Q: A glutamate sits on a loop of the target, the antitoxin Xre/MbcA/ParS-like toxin-binding domain-containing protein from Pseudomonadota, facing an antibody Fv.

The target sequence is: MHDISPVTVQQMAETVFESGEIALKWLERPVNALGGYTPSELLRTTKGCRRVCQVLAKIEAGDFS

The starting antibody is: VH: EVQLLESGGGLVQPGGSLRLSCAASGFTFSTYRMSWVRQAPGKGLELVSDILDADGVVATYYSDSVKDRFTISRDDSKNTLYLQMNSLRAEDTAVYYCTVQRYKAFDYWGQGTLVTVSS VL: DIQLTQSPSSLSASVGDRVTITCRASQSVIYGGTTYLHWYQQKPGKAPKLLIYRASNLKSGVPSRFSGSGSGTDFTLTISSLQPEDFATYYCQHGYGGSSTFGGGTKVEIK

In silico complex, binder last:
């Protein structure tokens, strides 16, 4: 398991949004791809962290729905 | 097929302003990070600015060399990227490229538009 | 900001030669299994073209004689058998963190 921790999610978000402040704003708002949950709510489990990273990867790809 | 067409370049005096436009087609414009990358004559490449709108979270980036003078914006209804350039300086002279980012790489590039800042 | 140093700044080579260009980052551009290092080709008077993304992934339509490798801070672009159309300037670029920077470029010329 490539451990996906809250720190890993935060680092990826900072790269995607190019700002720690904007990344935190995104992590705390409801996201449709997460069923209306905030990314922060999902960071309590490895599965939740992985799901958030998957959404961030789609944003990087230009495939955000 | 992805197409990017820059316009609005030209000759301008120091302290002047220009607005660059980039008309985009062939992809879903609204979901991509869009960028301006410039290249001064005979020099390398520099990221000027980029912009992403991810589900209402708007993230903009400006290089230190243009911060507070340039403003990036996008109109997703018109598939158009803009760069408002104010307080232009001789060192802003460059070809300005419109680009589409994927994976934080500059995937597709327009042909570029030349901006010359000279007395 | 992460600095990228390319070497050599220029080289001369013959058609058929194996060419290797290096890019060194001032700190790691690999996090969470994602590599934020990319390579571009630019011919005079033309826009750059993406060749390789995320260190080793060949963009669709790019000839297989191009390859990328490396990890951490040290990356290479290799052209296994140089062709006449490969004479160009090559740039590396990172996209990690809050900024993106390009290397200084490597000009590949005909000998």
């Amino acid at each position: 398991m490539h451990d996906i921790s809250p720190v890993t999610v935060q680092q990826m978000a900072e790269t995607v949004f190019e700002s720690g402040e904007i990344a935190l704003k995104w992590l705390e708002r409801p996201v449709n791809a997460l069923g209306g949950y905030t990314p922060s709510e999902l960071l309590r489990t490895t599965k939740g962290c992985r799901r958030v990273c998957q959404v961030l990867a789609k944003i990087e790809a230009g495939d955000f729905s | 097929e992805v197409q990017l067409l820059e316009s609005g370049g030209g000759l301008v005096q120091p302290g002047g302003s220009l607005r660059l436009s980039c008309a985009a087609s062939g992809f879903t414009f609204s979901t991509y990070r869009m960028s301006w990358v410039r290249q001064a004559p005979g020099k390398g490449l520099e990221l000027v600015s980029d912009i992403l709108d991810a589900d209402g979270v708007v993230a903009t980036y400006y290089s230190d060399s243009v911060k507070d003078r340039f403003t990036i914006s996008r109109d997703d209804s018109k598939n158009t990227l803009y760069l408002q350039m104010n307080s232009l300086r001789a060192e802003d002279t460059a070809v300005y490229y419109c680009t589409v980012q994927r994976y934080k790489a500059f995937d597709y590039w327009g042909q570029g538009t030349l901006v010359t800042v000279s007395s | 900001d992460i600095q990228l140093t390319q070497s050599p700044s220029s080289l001369s080579a013959s058609v058929g030669d194996r060419v290797t260009i290096t890019c060194r980052a001032s700190q790691s551009v690999i996090y969470g299994g994602t590599t934020y290092l990319h390579w571009y080709q630019q011919k005079p008077g033309k826009a750059p073209k993406l060749l390789i993304y995320r260190a080793s992934n060949l963009k669709s339509g790019v000839p297989s004689r191009f390859s990328g490798s490396g990890s951490g801070t040290d990356f290479t672009l290799t052209i296994s058998s140089l062709q006449p159309e490969d004479f160009a300037t090559y740039y590396c670029q990172h996209g990690y963190g809050g900024s993106s920077t390009f290397g200084g470029g490597t000009k590949v010329e005909i000998k």

How do they meet?

A: Every statement about binding here, like every structure, comes from computation rather than experiment. With each chain numbered sequentially, that glutamate is target Glu18. It forms salt bridges with heavy Arg33 and Lys104, while heavy Asp50 puts a like charge nearby. CDR-H2 covers the hydrophobic target residues Phe17 and Ile59, and light Tyr36 hydrogen-bonds to target Glu60.

Q: What does light Tyr96→Gln, in CDR-L3, do?

A: It is predicted to be neutral, so the starting design remains the incumbent, the best so far and the base for each new variant. Either side chain only grazes target Thr15. Elsewhere, heavy Asp55 gains contacts with target Trp26 and Val31, perhaps offsetting those lost between heavy Val57 and target Phe17 and between light Gly97 and target Thr15.

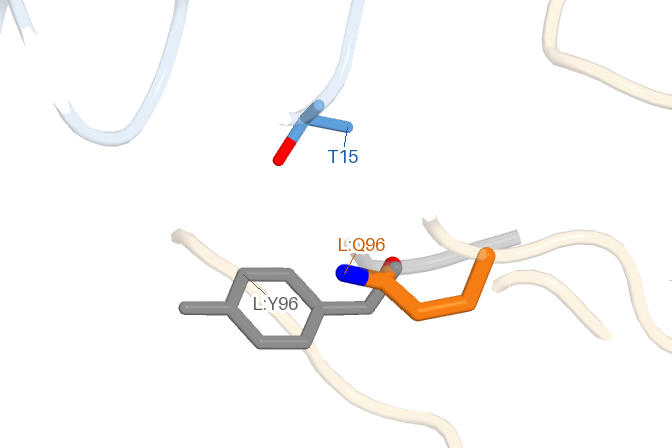
Light Tyr96→Gln is shown beside target Thr15, with the old side chain gray, the new one orange and the target blue. Dashes in these pictures mark polar contacts in a single prediction; the text counts only contacts that most of the models share.

Q: And heavy Asp50→Asn/Lys104→Arg, in CDR-H2 and CDR-H3?

A: This variant is predicted to bind far worse than the incumbent. Lys104 hydrogen-bonds to the backbone of target Thr15 as well as pairing with target Glu18, and the variant cannot be placed reliably. Asparagine removes a like charge, but arginine's broader tip may not fit where lysine does. Neither replacement can be blamed alone.

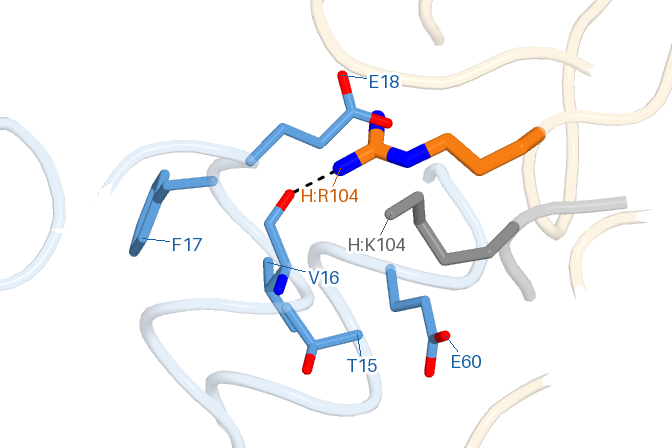
Heavy Lys104→Arg is shown with target Thr15, Val16, Phe17, Glu18 and Glu60.

Q: What about heavy Thr28→Asn, in CDR-H1?

A: Predicted binding is essentially unchanged, and the incumbent stays. Neither residue keeps a steady hold on the target, although light Gly97 loses its backbone hydrogen bond to target Thr15.

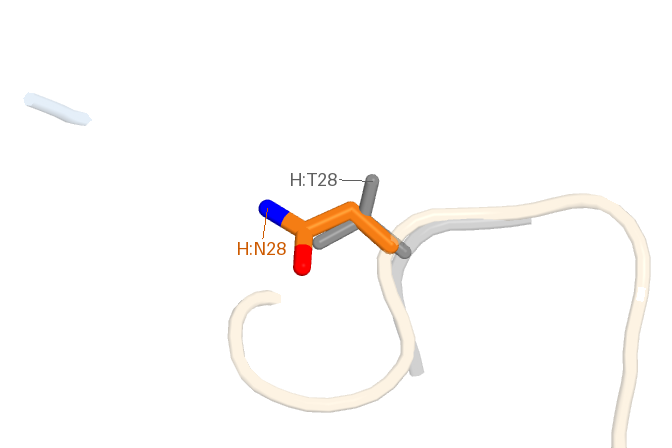
Heavy Thr28→Asn is shown with no target residue near enough to draw.

Q: How does heavy Leu52→Ala/Lys104→His fare?

A: The pair is predicted to destabilize the complex greatly, leaving its arrangement uncertain. In the incumbent, Leu52 of CDR-H2 rests against target Phe17 and Ile59. Alanine offers much less hydrophobic surface, while the shorter, mostly uncharged histidine is unlikely to keep the salt bridge to target Glu18. Either loss could matter.

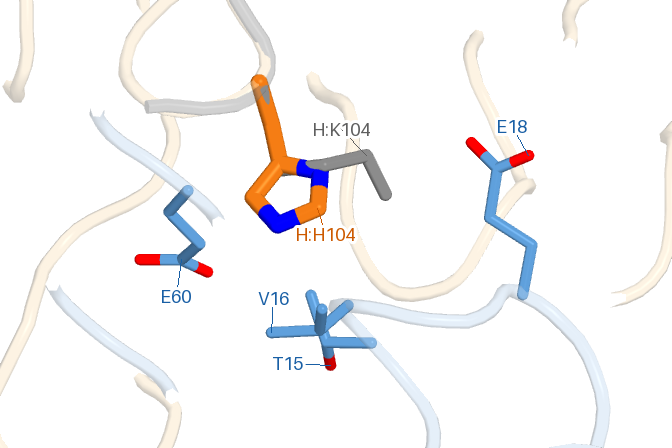
Heavy Lys104→His is overlaid on the earlier design's pose, with target Thr15, Val16, Glu18 and Glu60.

Q: What happens with light Ser99→Gln, in CDR-L3?

A: It is predicted to be neutral and is not kept. Serine makes no lasting contact with the target, and the longer glutamine finds none either.

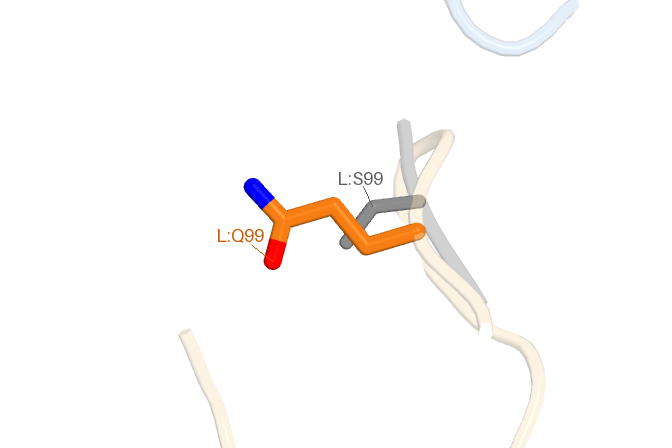
Light Ser99→Gln appears with no target residue in drawing range.

Q: And light Gly97→Phe, in the same loop?

A: It is predicted to bind worse than the incumbent. The glycine's backbone hydrogen-bonds to target Thr15, whereas the phenylalanine variant has no dependable binding geometry. The ring may crowd the interface, or the loop may need glycine's flexibility.

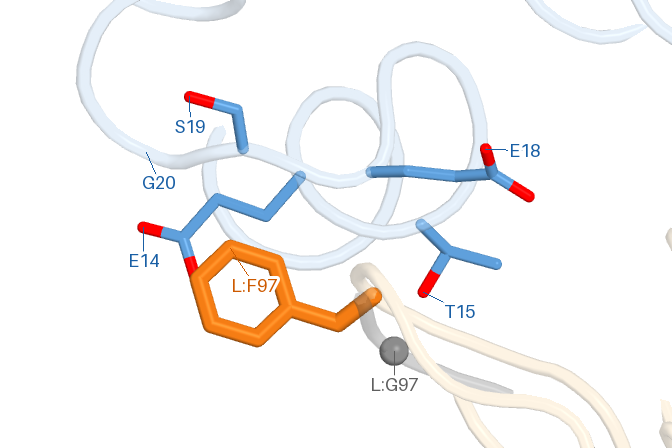
Light Gly97→Phe is overlaid on the earlier design's pose, with target Glu14, Thr15, Glu18, Ser19 and Gly20.

Q: What comes of heavy Arg33→Gly/Asp50→Thr?

A: Together they are predicted to diminish binding sharply, and the new contacts are unclear. Arg33, in CDR-H1, pairs with target Glu18 and hydrogen-bonds to the backbone of target Val16. Glycine has no side chain for either job, and removing the negative charge of heavy Asp50 apparently does not compensate.

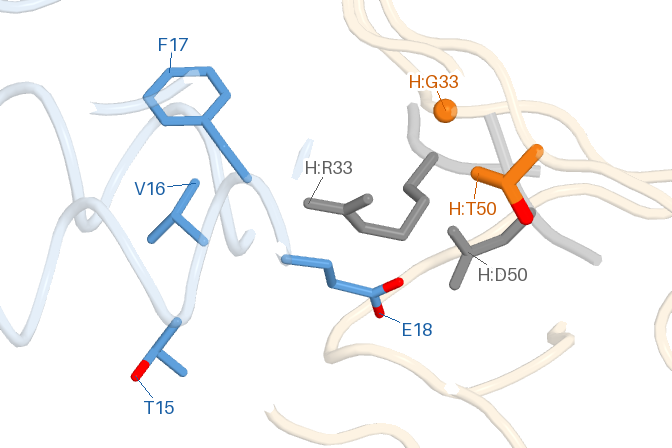
Heavy Arg33→Gly/Asp50→Thr is shown with target Thr15, Val16, Phe17 and Glu18.

Q: How about light Tyr36→Thr/Tyr96→Thr?

A: This variant is predicted to bind much more weakly, with no trustworthy placement. Tyr36, in CDR-L1, lies against target Thr15 and Glu60 and hydrogen-bonds to the latter, while Tyr96 only brushes Thr15. Threonine keeps a hydroxyl but lacks the ring and the reach. Position 36 is the likelier cause, though it is never changed alone.

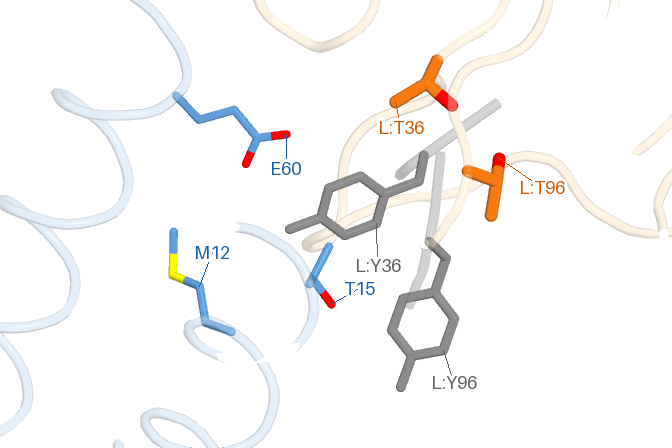
Light Tyr36→Thr/Tyr96→Thr is shown with target Met12, Thr15 and Glu60.

Q: What does heavy Arg33→Ile/Leu52→Ile do?

A: It is predicted to be strongly deleterious, and no clear complex emerges. Isoleucine at 33 cannot form arginine's salt bridge to target Glu18. At 52 it branches closer to the backbone than leucine, which may spoil the fit against target Phe17 and Ile59. The effects cannot be separated.

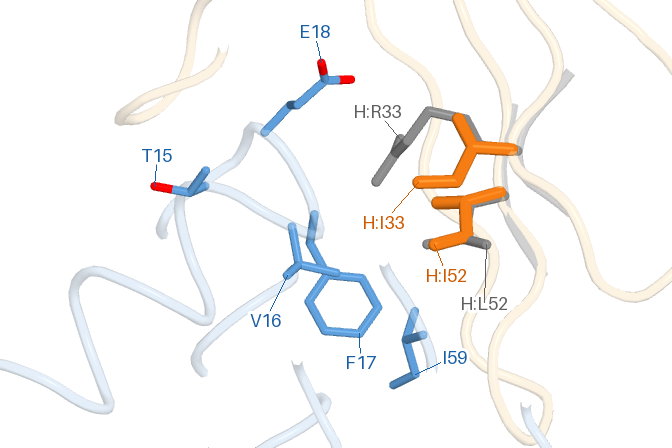
Heavy Arg33→Ile/Leu52→Ile is shown with target Thr15, Val16, Phe17, Glu18 and Ile59.

Q: And heavy Thr31→Ser/Leu52→Phe?

A: The variant is predicted to bind far worse, and its position on the target is unresolved. Thr31, in CDR-H1, hydrogen-bonds to the backbone of target Gly62, as serine could in principle. Phenylalanine may be too bulky for leucine's place beside target Phe17 and Ile59, but the serine could also contribute.

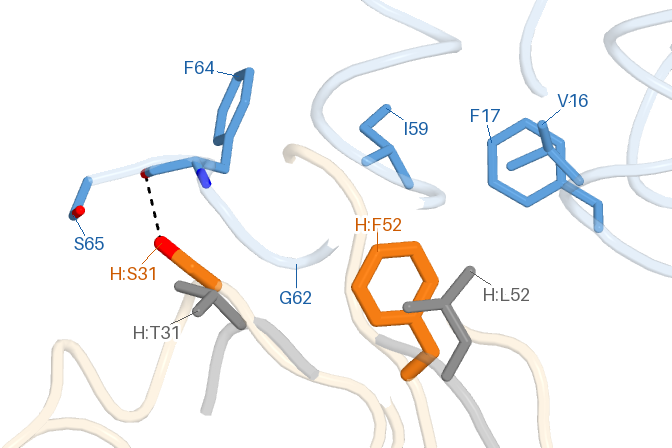
Heavy Thr31→Ser/Leu52→Phe is shown with target Val16, Phe17, Ile59, Gly62, Phe64 and Ser65.

Q: What about heavy Leu52→Val by itself?

A: This single replacement is predicted to destabilize the complex severely, so the starting design is still the incumbent. Valine's contacts cannot be assigned, but it may be too short to span target Phe17 and Ile59. Since the variants carrying alanine, isoleucine and phenylalanine also fare badly, the patch seems to need leucine's shape as well as its hydrophobicity.

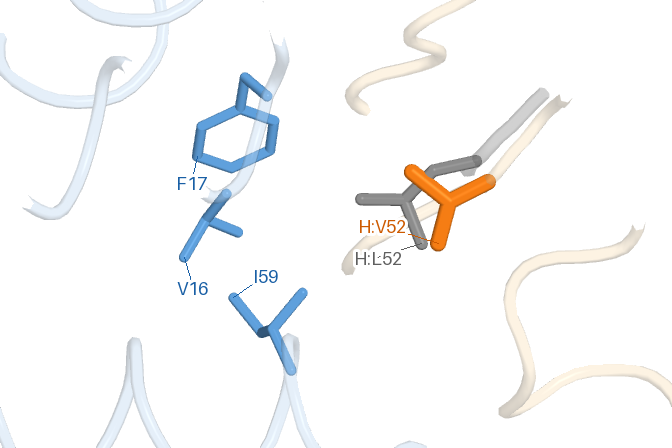
Heavy Leu52→Val is shown with target Val16, Phe17 and Ile59.

Q: How does heavy Tyr32→Asn, in CDR-H1, fare?

A: It is predicted to bind better and becomes the incumbent. Tyrosine simply leans on target Gly62. Asparagine keeps that contact, touches target Phe64 and hydrogen-bonds to the backbone of target Asp63. Heavy Val2 and Phe27 also meet Phe64, and heavy Thr28 bonds to Asp63 backbone to backbone. In exchange, heavy Thr31 loses its hydrogen bond to Gly62, and heavy Lys104 its packing against target Glu18. The smaller, polar side chain plausibly lets the target's C-terminal tail settle against the heavy chain.

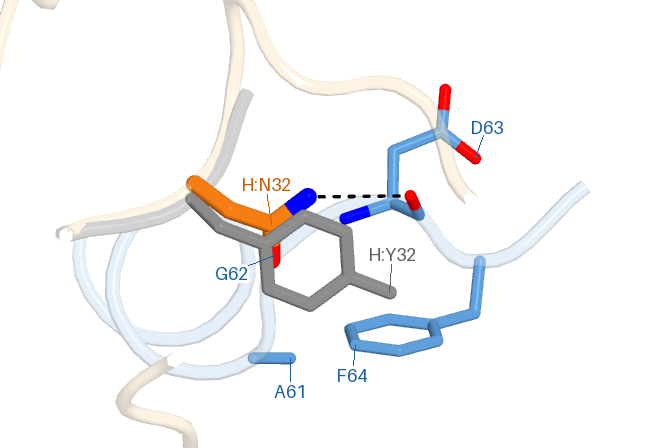
Heavy Tyr32→Asn is shown with target Ala61, Gly62, Asp63 and Phe64.

Q: On that background, what does light Gly95→Arg/Tyr96→Gln do?

A: The pair is predicted to boost binding greatly and joins heavy Asn32 in the incumbent. Both old CDR-L3 residues hardly reach target Thr15. Now Arg95 forms a salt bridge with target Glu18, and Gln96 hydrogen-bonds to the backbone of Thr15. Heavy Lys104 regains its packing against Glu18 and adds a salt bridge to target Glu60, while heavy Val57 meets target Lys25. Heavy Asn32 lets go of target Phe64, and heavy Val57 and Ala59 of target Phe17.

Glutamine alone is predicted to be neutral in the starting design, which points to the added positive charge. Arginine is never tried alone, however, and the two may cooperate.

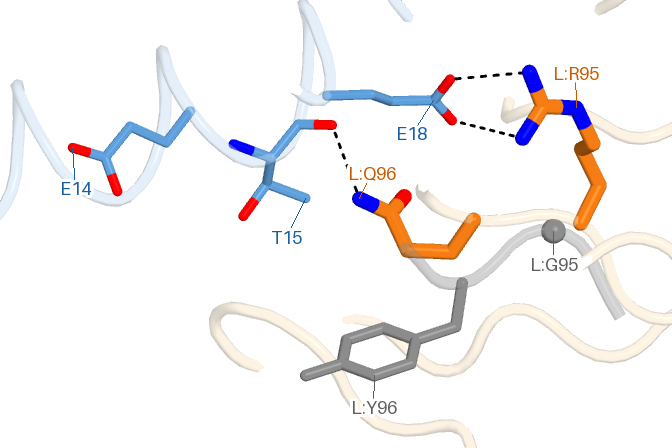
Light Gly95→Arg/Tyr96→Gln is shown with target Glu14, Thr15 and Glu18, the old binder overlaid on the new pose.

Q: And heavy Tyr103→Trp/Lys104→Glu, in CDR-H3?

A: This variant is predicted to bind far more weakly than the incumbent and is set aside. Tyr103 lies against target Glu60 and Ala61 and shares a backbone hydrogen bond with Glu60, while Lys104 bridges target Glu18 and Glu60. The new arrangement is uncertain, but a glutamate between those acids would probably be repelled. The larger tryptophan may add a cost of its own.

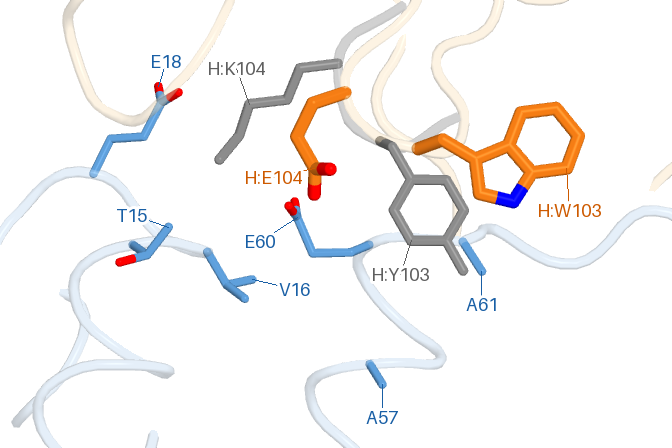
Heavy Tyr103→Trp/Lys104→Glu is overlaid on the earlier design's pose, with target Thr15, Val16, Glu18, Ala57, Glu60 and Ala61.

Q: What happens with heavy Ala59→Pro, in CDR-H2?

A: It is predicted to be highly deleterious, and the incumbent stands. Both residues touch target Ile22, so the local contact does not explain the result. Elsewhere, heavy Arg33 loses its salt bridge to target Glu18, and heavy Ala54 leaves target Phe17 and Ile59. New contacts from heavy Asn32, Val58 and Lys104 to target Asp63, Phe17 and Val16, respectively, apparently fall short of compensating. Proline's rigid backbone may distort the loop and its neighbours.

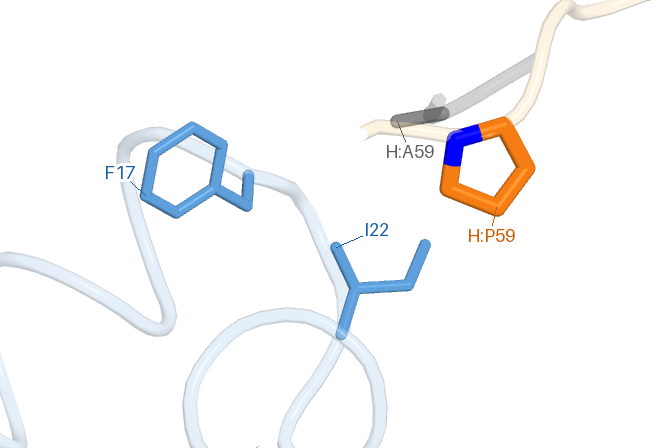
Heavy Ala59→Pro is shown with target Phe17 and Ile22.

Q: Which design comes out best overall?

A: The one carrying heavy Tyr32→Asn and light Gly95→Arg/Tyr96→Gln. It is predicted to bind far more tightly than the starting design, with a confidently modelled interface.

Its sequence is: VH: EVQLLESGGGLVQPGGSLRLSCAASGFTFSTNRMSWVRQAPGKGLELVSDILDADGVVATYYSDSVKDRFTISRDDSKNTLYLQMNSLRAEDTAVYYCTVQRYKAFDYWGQGTLVTVSS VL: DIQLTQSPSSLSASVGDRVTITCRASQSVIYGGTTYLHWYQQKPGKAPKLLIYRASNLKSGVPSRFSGSGSGTDFTLTISSLQPEDFATYYCQHRQGGSSTFGGGTKVEIK

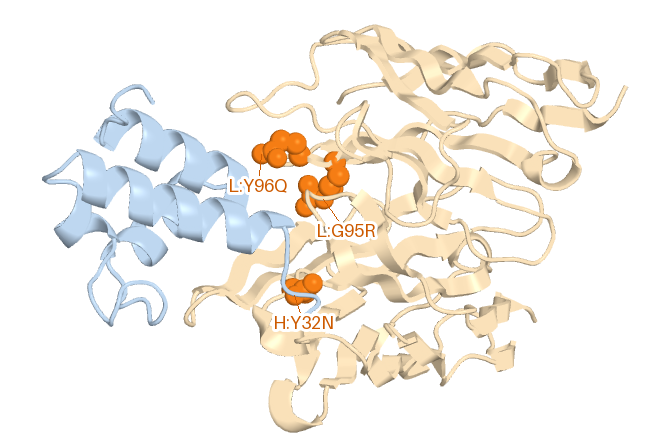
The whole final complex is shown with the target pale blue, the binder pale orange and the side chains that differ from the start as orange spheres.

Q: What does this target want from a binder?

A: The predictions favor long, positive side chains around target Glu18: arginine at heavy 33 and light 95, and lysine at heavy 104, which also reaches target Glu60. They favor leucine at heavy 52 against target Phe17 and Ile59, and a small amide at heavy 32 for the backbone of the target's tail, whose Phe64 lies against heavy Phe27, Val100, Arg102 and Tyr108. The preferred design also keeps light Tyr36 and heavy Tyr103 beside Glu60, with light Gln96 bonding to the backbone of target Thr15.

The replacements at heavy 28 and light 99 make little predicted difference. The predictions argue against reshaping heavy Leu52, a bulky ring at light 97 and proline at heavy 59. On the evidence of paired replacements only, they also disfavor giving up heavy Arg33, light Tyr36 or heavy Lys104, even when that lysine becomes an equally charged arginine.